An antibody Fv against tubulin-specific chaperone A

An exposed methionine, set among lysines and glutamates, marked the helical site addressed here on tubulin-specific chaperone A from Agaricomycetes. All structures and binding outcomes below were computed, not measured.

Target sequence: MSTDIVALKRQLKIKSGAAKRLLKENGMYRKETEEMKRKLDKLIADGVSPDEWDVKNATRLCEESNKMVDDSSSRLGNAVGELRELVVQAKKEPSLSQDDDLRTAEDTLESAAT

Starting Fv: VH: QVQLQQSGPRLVRPSQTLSLTCAISGDSITNDDYYWSWIRQSPSRGLEWLGRTFGDLSGDNDYAVSVKSRITVNPDTSRNQFTLQLNSVTPEDTALYYCARLGYVPLLGGLSYWGQGTLVTVSS VL: QSALTQPASVSGSPGQSITISCTGTSSDIELGDRVTWYQQHPDKAPKVLLYYVTGRPSGVSSRFSGSKSGNTASLTISGLQAEDQADYHCSSYESSGTPVFGGGTKLTVL

Predicted complex (target, then binder):
């Protein structure tokens, strides 16, 4: 296996890992935002004034968690783009057609598309 | 309730391997909403994050640059625990070692569940 | 050195207010919106006191409040009580999602 192919396999593994972590991270921020929204909605439904600290605090936390959703979504898009480019490159190598790192990278891209 | 119980030797000689175990109750190490982490504390460096694992996910471990060449964090799903191995220790590795459950976002857990701590002394 | 700088110690008398600062230590490290404060009593593990700069977990007294301005976050304790005597740690997260900590501040209540 040539040095270039060995380096390509290593990059596939590294970039697949980065994309999987960002996909997980983005999902966790979305769960947090949904929970904060439910807590805010309950305060409003219970008649708590918008001027009360509890409502102001919940509102701010919703805003902050949404920023983290946006940030992680942007980073995920970049990581997916880099991984997709590596997969295109790796598919040009016949010796990698049955490679486990390539298959893992393709599975990661499929998970990120959903 | 989530509880983390630590075990392992408290005295390690220089150049040996420090090994600690963290047993989890009230949650599963396979819970992929969390990282499972090792943190240490010393008077000179304060709190220092060492590394983490997702449990079952191969290749997702992260380690602090300062120890990356010497550290391994191993999940054990059958015993619902994870271990720290730190090779080639020196007296500078003397510290109070904690395991902790790390949520990536504070609402999902943060560093809210910590083991009881193990003071490990590295000395001849 | 710690990625985040805290004063080594602060002190105050019961009933007073005190503030503990936490500042990023290099031009490449900015204190983000995920600043967490931990309280640590002797021989105990740290506990989350504040998160997302100002958020307070259930059960944490409203005497604890947080703020951030520029690259400095602050923990303010009002109505200081004897049980507030502890170590206080700030933390943030690197872009990779790993925590970084300040050096810690010892609060003495006189």
């Amino acid at each position: 296996m040539s040095t270039d192919i060995v380096a390509l396999k290593r990059q596939l593994k590294i970039k697949s890992g980065a994309a999987k972590r960002l996909l997980k991270e983005n999902g966790m921020y979305r769960k947090e935002t949904e929970e904060m929204k439910r807590k805010l909605d309950k305060l409003i439904a219970d008649g708590v004034s918008p001027d009360e600290w509890d409502v102001k605090n919940a509102t701010r936390l919703c805003e902050e968690s949404n920023k983290m959703v946006d940030d992680s979504s942007s980073r995920l898009g970049n990581a997916v783009g880099e991984l997709r480019e590596l997969v295109v490159q790796a598919k040009k190598e016949p010796s990698l057609s049955q490679d486990d790192d390539l298959r893992t990278a393709e599975d990661t891209l499929e998970s990120a598309a959903t | 309730q989530v509880q983390l119980q630590q075990s392992g030797p408290r005295l390690v000689r220089p150049s040996q391997t420090l090994s600690l175990t963290c047993a989890i109750s009230g949650d599963s190490i396979t819970n992929d909403d969390y990282y499972w982490s090792w943190i240490r504390q010393s008077p000179s460096r304060g709190l220092e994050w060492l590394g983490r694992t997702f449990g079952d996910l191969s290749g997702d471990n992260d380690y602090a640059v300062s120890v990356k060449s010497r550290i391994t964090v191993n999940p054990d799903t059958s015993r619902n625990q994870f271990t720290l191995q730190l090779n080639s220790v020196t007296p500078e590795d003397t510290a109070l070692y904690y395991c902790a459950r790390l949520g990536y976002v504070p609402l999902l857990g943060g560093l809210s569940y910590w083991g009881q701590g193990t003071l490990v002394t590295v000395s001849s | 050195q710690s990625a985040l700088t805290q004063p080594a110690s602060v002190s105050g008398s019961p009933g007073q207010s005190i503030t503990i600062s936490c500042t990023g230590t290099s031009s490449d490290i900015e204190l983000g919106d995920r600043v967490t404060w931990y309280q640590q009593h002797p021989d105990k593990a740290p506990k989350v006191l504040l998160y997302y700069v100002t958020g307070r977990p259930s059960g944490v007294s409203s005497r604890f409040s947080g703020s951030k301005s520029g690259n400095t976050a602050s923990l303010t304790i009002s109505g200081l009580q004897a049980e507030d005597q502890a170590d206080y740690h700030c933390s943030s997260y690197e872009s990779s999602g790993t925590p970084v900590f300040g050096g810690g501040t010892k609060l003495t209540v006189l």

Binder residues carry H: or L: for the heavy or light chain, numbered sequentially along each; target residues have no prefix. Each mutant was compared with the parent, the best design up to that point.

In the starting model, H:Tyr104, H:Val105 and H:Leu108 of CDR-H3 gathered around that methionine, Met28. Heavy-chain aspartates paired with Arg21, Lys24 and Lys31, while the light chain lay mainly along the stretch from Trp53 to Met68.

The first mutant, H:T30D/H:S58L/L:Y93I, was predicted to be advantageous and became the parent. In CDR-H2, the serine had only grazed Lys20, whereas the leucine lay against Arg21 with a backbone hydrogen bond. H:Asp33 also gained contact with Met28, and H:Tyr104 with Lys24. The other substitutions made no lasting contact, so the leucine was a plausible but unproven contributor.

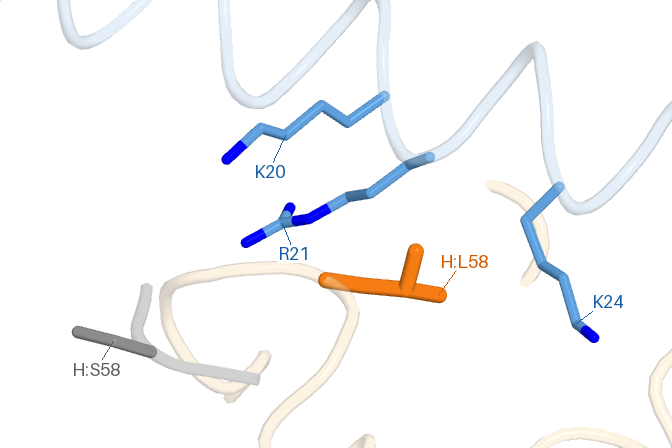
H:S58L near Lys20, Arg21 and Lys24, with the old binder laid onto the new pose, the old side chain gray, the new one orange and target residues blue. These views use one predicted model apiece and draw its polar contacts as dashes; the text counts only contacts that most of the models share.

H:D33M/H:Y104D/H:P106N was predicted to be damaging and was set aside. It removed the salt bridge from H:Asp33 in CDR-H1 to Lys24 and replaced the ring covering Lys24 and Met28 with a small acid; the proline had merely brushed Glu32. The mutant could not be placed reliably, so these losses were inferred from the parent.

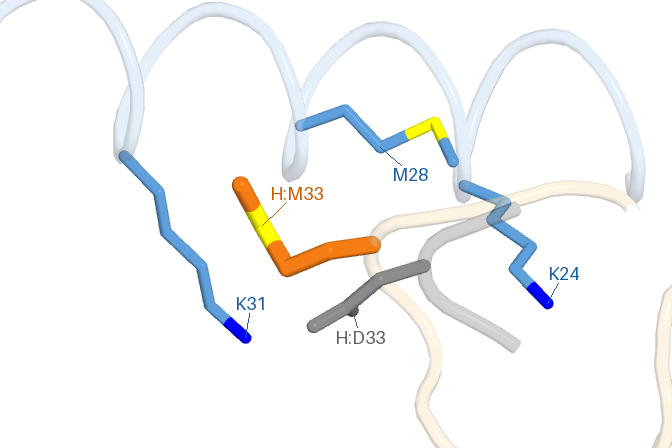
H:D33M with Lys24, Met28 and Lys31.

With H:V105K/L:V53Q/L:T54Q the modelled interface deteriorated, and the parent stayed. H:Val105 had nestled against Met28, Tyr29 and Glu32, probably an awkward place for a long, charged lysine despite the nearby acid. In CDR-L2, L:Thr54 had hydrogen-bonded to Asn57 and Arg60, while L:Val53 was peripheral. No dependable model showed what the glutamines did.

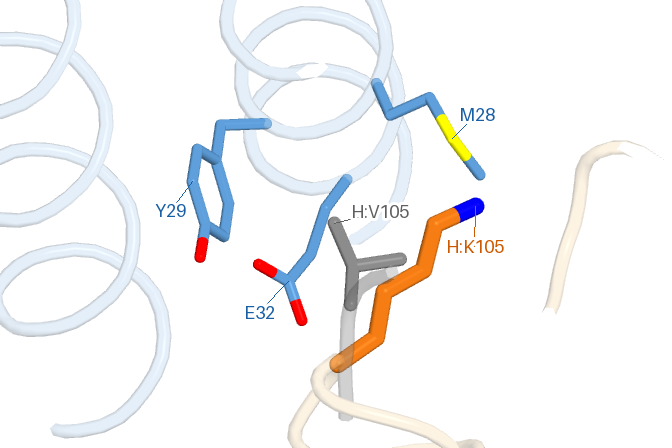
H:V105K with Met28, Tyr29 and Glu32.

H:D32E/L:R34Y/L:T54S was expected to reduce affinity and was dropped. Glutamate kept the charge that had paired with Lys24, and serine kept the hydroxyl offered to Asn57 and Arg60, but both altered the fit. The tyrosine replaced a CDR-L1 arginine bonded to Tyr29. With the pose uncertain, none could be singled out.

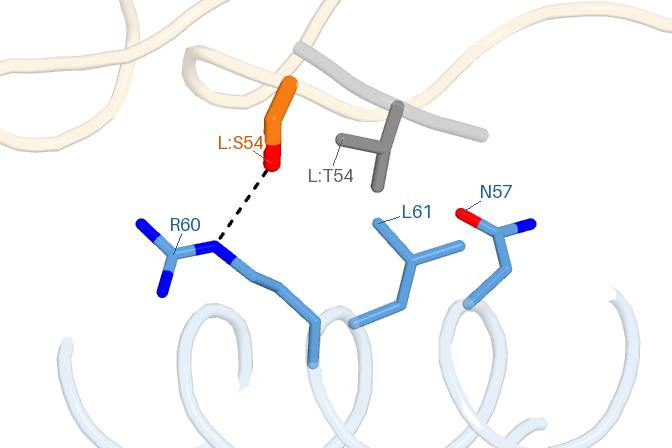
L:T54S beside Asn57, Arg60 and Leu61.

The modelled interface also deteriorated with H:D30T/H:L58S/H:L107E, which was not kept. Besides reversing two earlier substitutions, it put an acid where H:Leu107 had rested on Glu32 and Glu35. Charge repulsion was a reasonable explanation, although there was no trustworthy complex in which to see it.

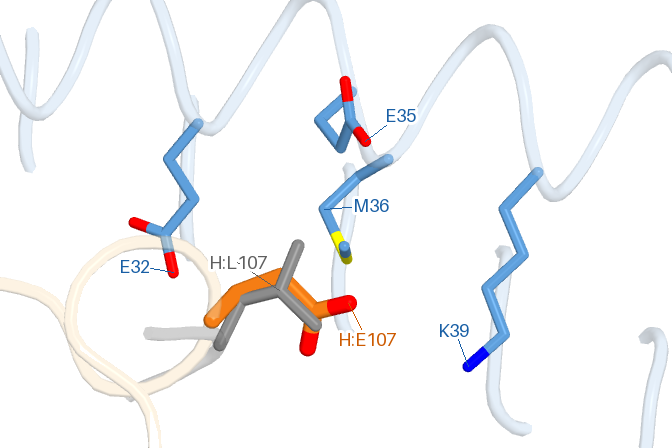
H:L107E with Glu32, Glu35, Met36 and Lys39.

H:D33K/H:L57F/H:Y104E was predicted to be damaging, leaving the parent unchanged. Its placement was unresolved, but the charge reversal at H:Asp33 would have turned attraction to Lys24 into repulsion, and glutamate could hardly cover Met28 as the tyrosine had. H:Leu57 had made no consistent contact.

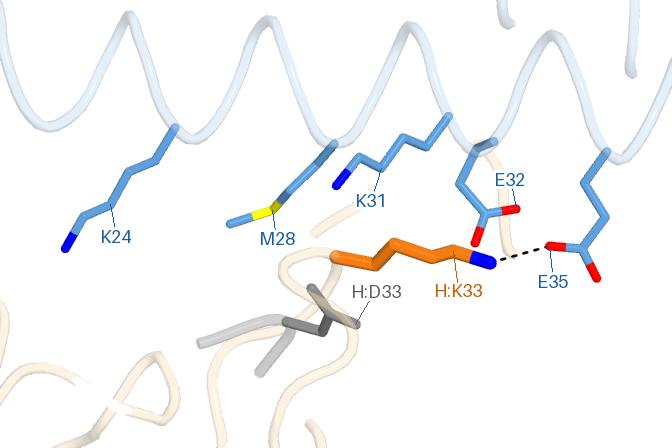
H:D33K with Lys24, Met28, Lys31, Glu32 and Glu35.

Lower affinity was expected for H:L107F/L:E30G/L:R34Y, and it too was discarded. A rigid ring may have fitted less well than leucine over Glu32 and Glu35, and the arginine bonded to Tyr29 was again removed. L:Glu30 had not engaged the target. No clear pose emerged to separate these possibilities.

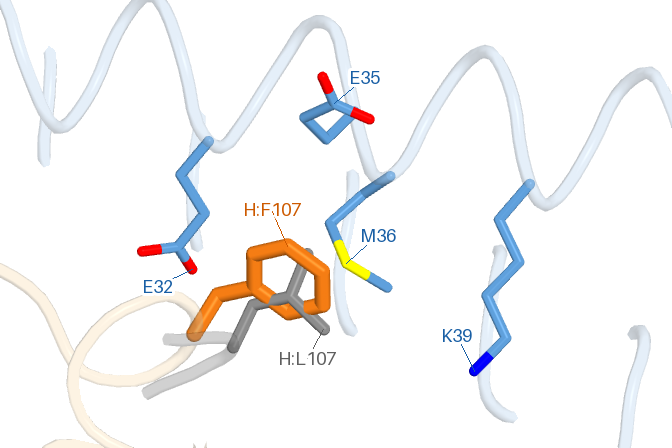
H:L107F with Glu32, Glu35, Met36 and Lys39.

H:D33T/H:F54M/H:P106Y was predicted to be damaging and went no further. H:Phe54 and H:Pro106 had only skimmed Arg21 and Glu32, respectively, so the clearest loss was the charge facing Lys24. Replacing proline might also have loosened CDR-H3, but the model was too uncertain to tell.

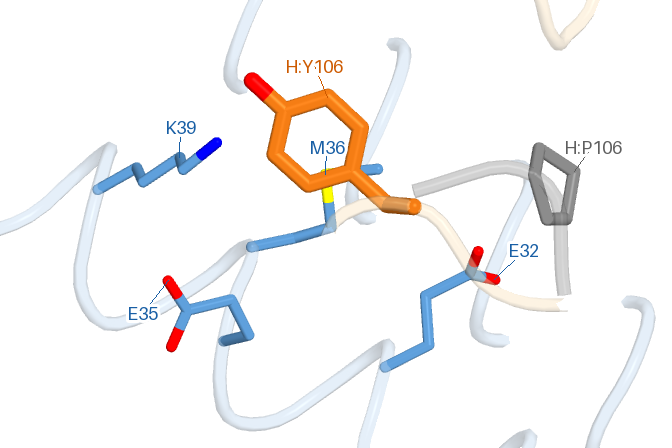
H:P106Y near Glu32, Glu35, Met36 and Lys39, with the mutant laid onto the parent's pose.

H:F54Y/H:L58S/L:G97Y was expected to enhance affinity and became the parent. H:Tyr54 lay against Arg21 and hydrogen-bonded to it, while the restored H:Ser58 gave up Arg21 for Lys13, and H:Asp60 reached Ile14. In CDR-L3, where glycine had made no regular contact, L:Tyr97 bonded to Asp71 and Arg75 and leaned on the latter. Tyrosine's ring and hydroxyl seemed well suited to these charged patches, though the credit could not be divided.

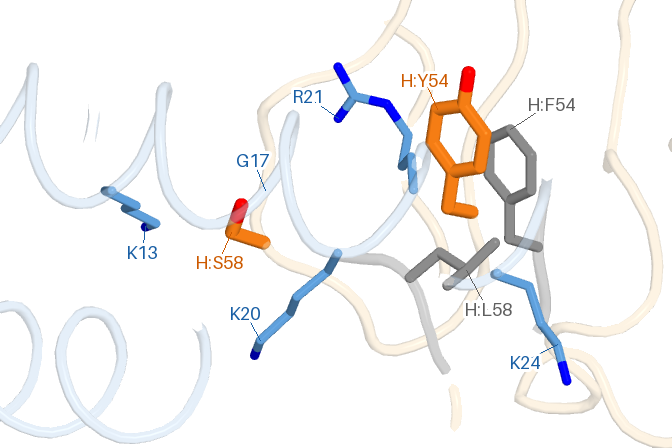
H:F54Y/H:L58S with Lys13, Gly17, Lys20, Arg21 and Lys24.

With H:Y35D/H:S58L/H:Y104F the modelled interface deteriorated sharply, and the parent was retained. H:Tyr35 had sat at the edge of Glu25, which an aspartate would probably repel. Phenylalanine kept the ring that had covered Lys24, Glu25 and Met28 but lacked its hydroxyl. The pose was unreliable, and since H:Leu58 had appeared in an earlier improvement, it was not an obvious culprit.

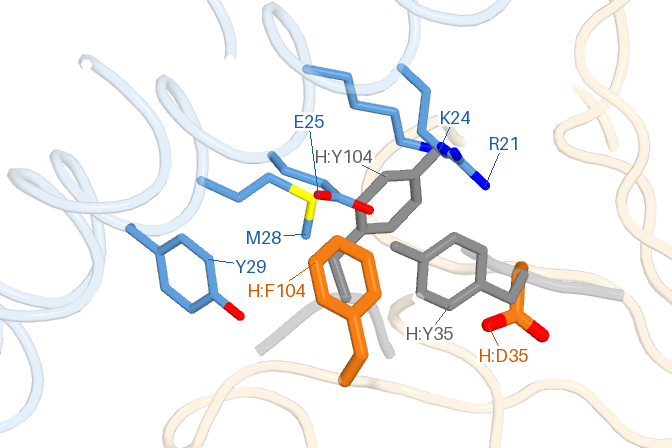
H:Y104F/H:Y35D with Arg21, Lys24, Glu25, Met28 and Tyr29.

H:Y104G/H:L107Y/L:V53S was predicted to be severely damaging and was rejected. Both substituted CDR-H3 positions lost their hold on the stretch from Lys24 to Glu35, while L:Ser53 stayed as marginal to Arg60 as the valine. The Fv shifted, bringing H:Tyr35 onto Lys24 and Met28 but breaking the H:Asp33 salt bridge and pulling H:Val105 off Met28. This suggested that CDR-H3 set the register of the interface.

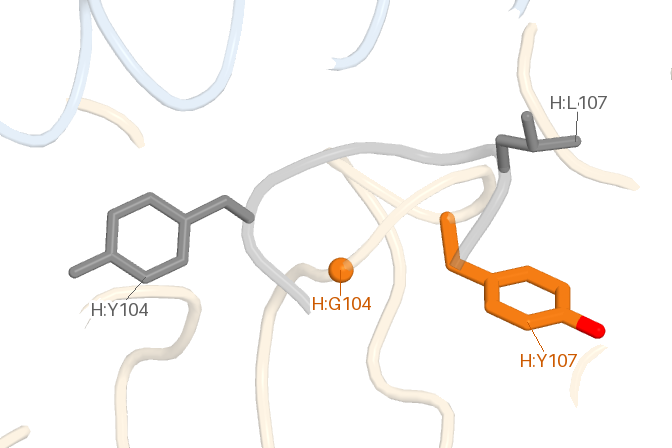
H:Y104G/H:L107Y, with the old binder laid onto the new pose and no target residue near enough to draw.

A large drop in affinity was expected for H:Y54F/H:S58D/L:Y52F, so the parent stood. H:Phe54 still touched Arg21 but lost the hydrogen bond, and H:Asp58 left Lys13 despite their opposite charges. L:Phe52 kept Leu61 and the backbone bond with Arg60 and met Met68, but lost the tyrosine's bond to Glu32 and its contact with Met36. The hydroxyls probably mattered, although neither was tested alone.

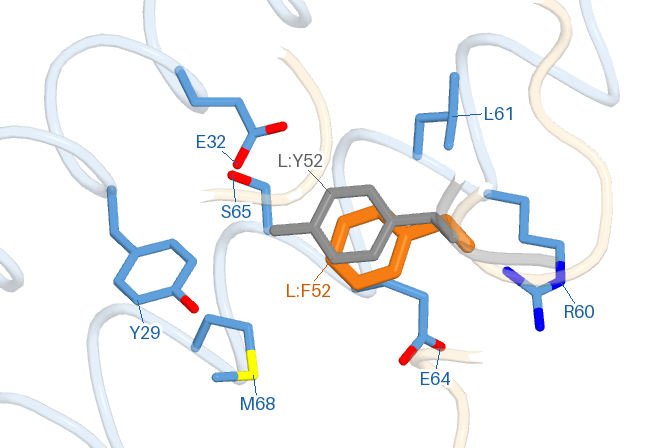
L:Y52F among Tyr29, Glu32, Arg60, Leu61, Glu64, Ser65 and Met68.

H:D32G/H:Y104P/L:Y97K was predicted to be very damaging and was abandoned. It removed an acid paired with Lys24, exchanged the ring over Met28 for a backbone-constraining proline, and put a positive charge where tyrosine had engaged Arg75. Any of these might have explained the failure to settle into a credible pose.

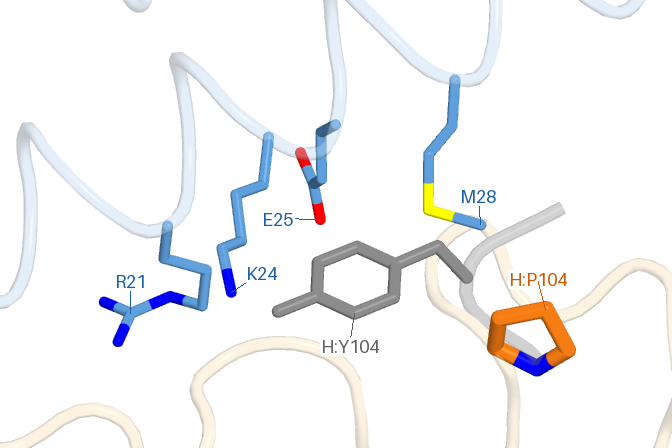
H:Y104P with Arg21, Lys24, Glu25 and Met28.

H:D32Y/H:D60L/H:V105K was expected to reduce affinity greatly and was not adopted. Lys24 again lost an acidic partner, and lysine again replaced the valine beside Met28 and Tyr29. H:Asp60 had touched Ile14 and shared a backbone hydrogen bond with Arg21; whether leucine could do likewise was unclear from so uncertain a model.

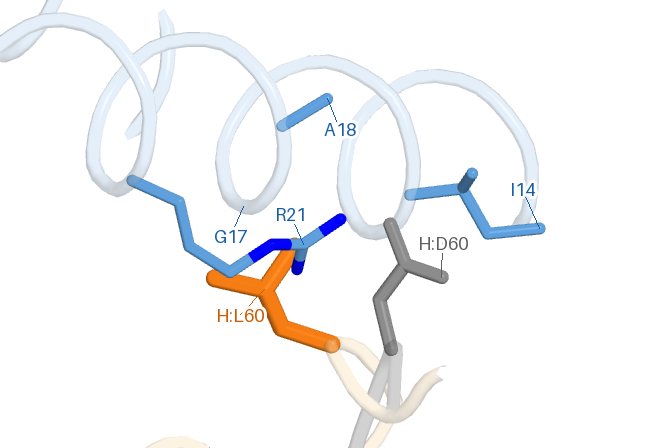
H:D60L near Ile14, Gly17, Ala18 and Arg21, with the mutant laid onto the parent's pose.

The modelled interface deteriorated with H:Y104G/L:I29V/L:E30R, and the parent remained. Glycine scarcely reached Met28, the Fv shifted, and H:Asp32 and H:Asp33 lost their salt bridges to Lys24. Both light-chain positions had been out of contact, but L:Arg30 now paired with Asp71, though close to the like charge of Arg75. That pairing, a bridge from H:Asp33 to Lys31 and a bond from H:Tyr35 to Glu25 may have partly compensated.

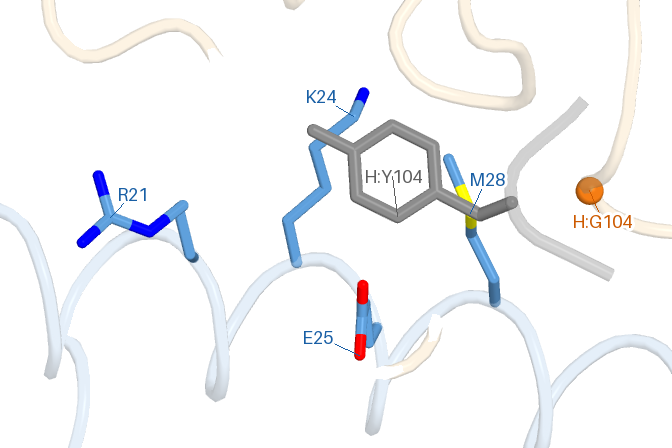
H:Y104G with Arg21, Lys24, Glu25 and Met28.

H:D30T/L:I29V/L:G32I was predicted to be strongly advantageous and became the parent. None of these CDR-H1 and CDR-L1 positions held a stable target contact before or after, so their own contacts did not explain the result. Elsewhere, H:Tyr35 gained a hydrogen bond to Glu25, L:Tyr51 met Met36, and L:Tyr52 extended to Ser65. An indirect effect through loop shape was possible.

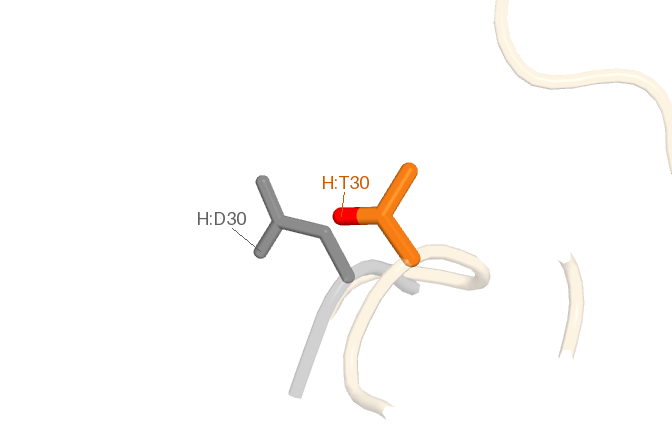
H:D30T, with no target residue close enough to draw.

With H:V105F/L:E30W/L:Y52H the modelled interface deteriorated badly, and the parent was kept. The Fv adopted a different pose. H:Phe105 lost the valine's contacts with Met28, Tyr29 and Glu32, perhaps through excess bulk, and L:His52 kept none of the tyrosine's broad network. L:Trp30, at a previously disengaged position, only brushed Asn57.

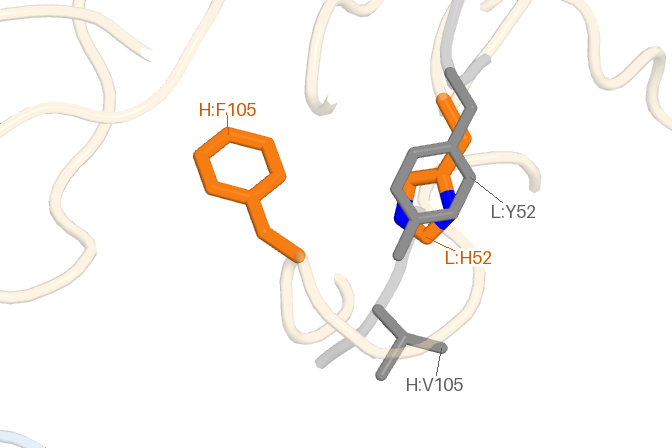
L:Y52H/H:V105F, with the old binder laid onto the new pose and no target residue near enough to draw.

The best design was therefore the one produced by H:D30T/L:I29V/L:G32I. After the reversions, it differed from the start by H:F54Y/L:I29V/L:G32I/L:Y93I/L:G97Y, and its confidently modelled interface was predicted to be far better.

Final Fv: VH: QVQLQQSGPRLVRPSQTLSLTCAISGDSITNDDYYWSWIRQSPSRGLEWLGRTYGDLSGDNDYAVSVKSRITVNPDTSRNQFTLQLNSVTPEDTALYYCARLGYVPLLGGLSYWGQGTLVTVSS VL: QSALTQPASVSGSPGQSITISCTGTSSDVELIDRVTWYQQHPDKAPKVLLYYVTGRPSGVSSRFSGSKSGNTASLTISGLQAEDQADYHCSSIESSYTPVFGGGTKLTVL

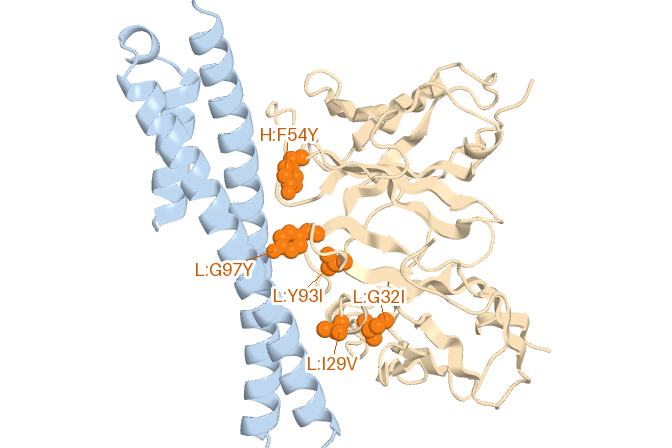
The final complex, with the target pale blue, the binder pale orange and side chains that differ from the start as orange spheres.

The predictions favored an uncharged CDR-H3 core: H:Tyr104 over Lys24, Glu25 and Met28, a compact H:Val105 against Met28 and Tyr29, and an aliphatic H:Leu107 along Glu32, Glu35 and Met36. Beside it, they favored aspartates at H:32 and H:33 facing Lys24, and L:Thr54 bonding to Asn57 and Arg60. Tyrosines suited the surrounding surface, with H:Tyr35 at Glu25, H:Tyr54 on Arg21 (its hydrogen bond absent from the final model), L:Tyr52 spanning Glu32 and Leu61, and L:Tyr97 at Asp71 and Arg75. Loop positions outside the contact surface also appeared worth varying.

The predictions disfavored mutants that took acids away from Lys24, added acids near Glu25, Glu32 or Glu35, put charge or bulk at H:105 or H:107, or replaced H:Tyr104 or L:Tyr52, even with another aromatic. Because substitutions always came in groups, these preferences remained inferences, best supported where a pattern recurred, as with keeping the tyrosine and valine over Met28.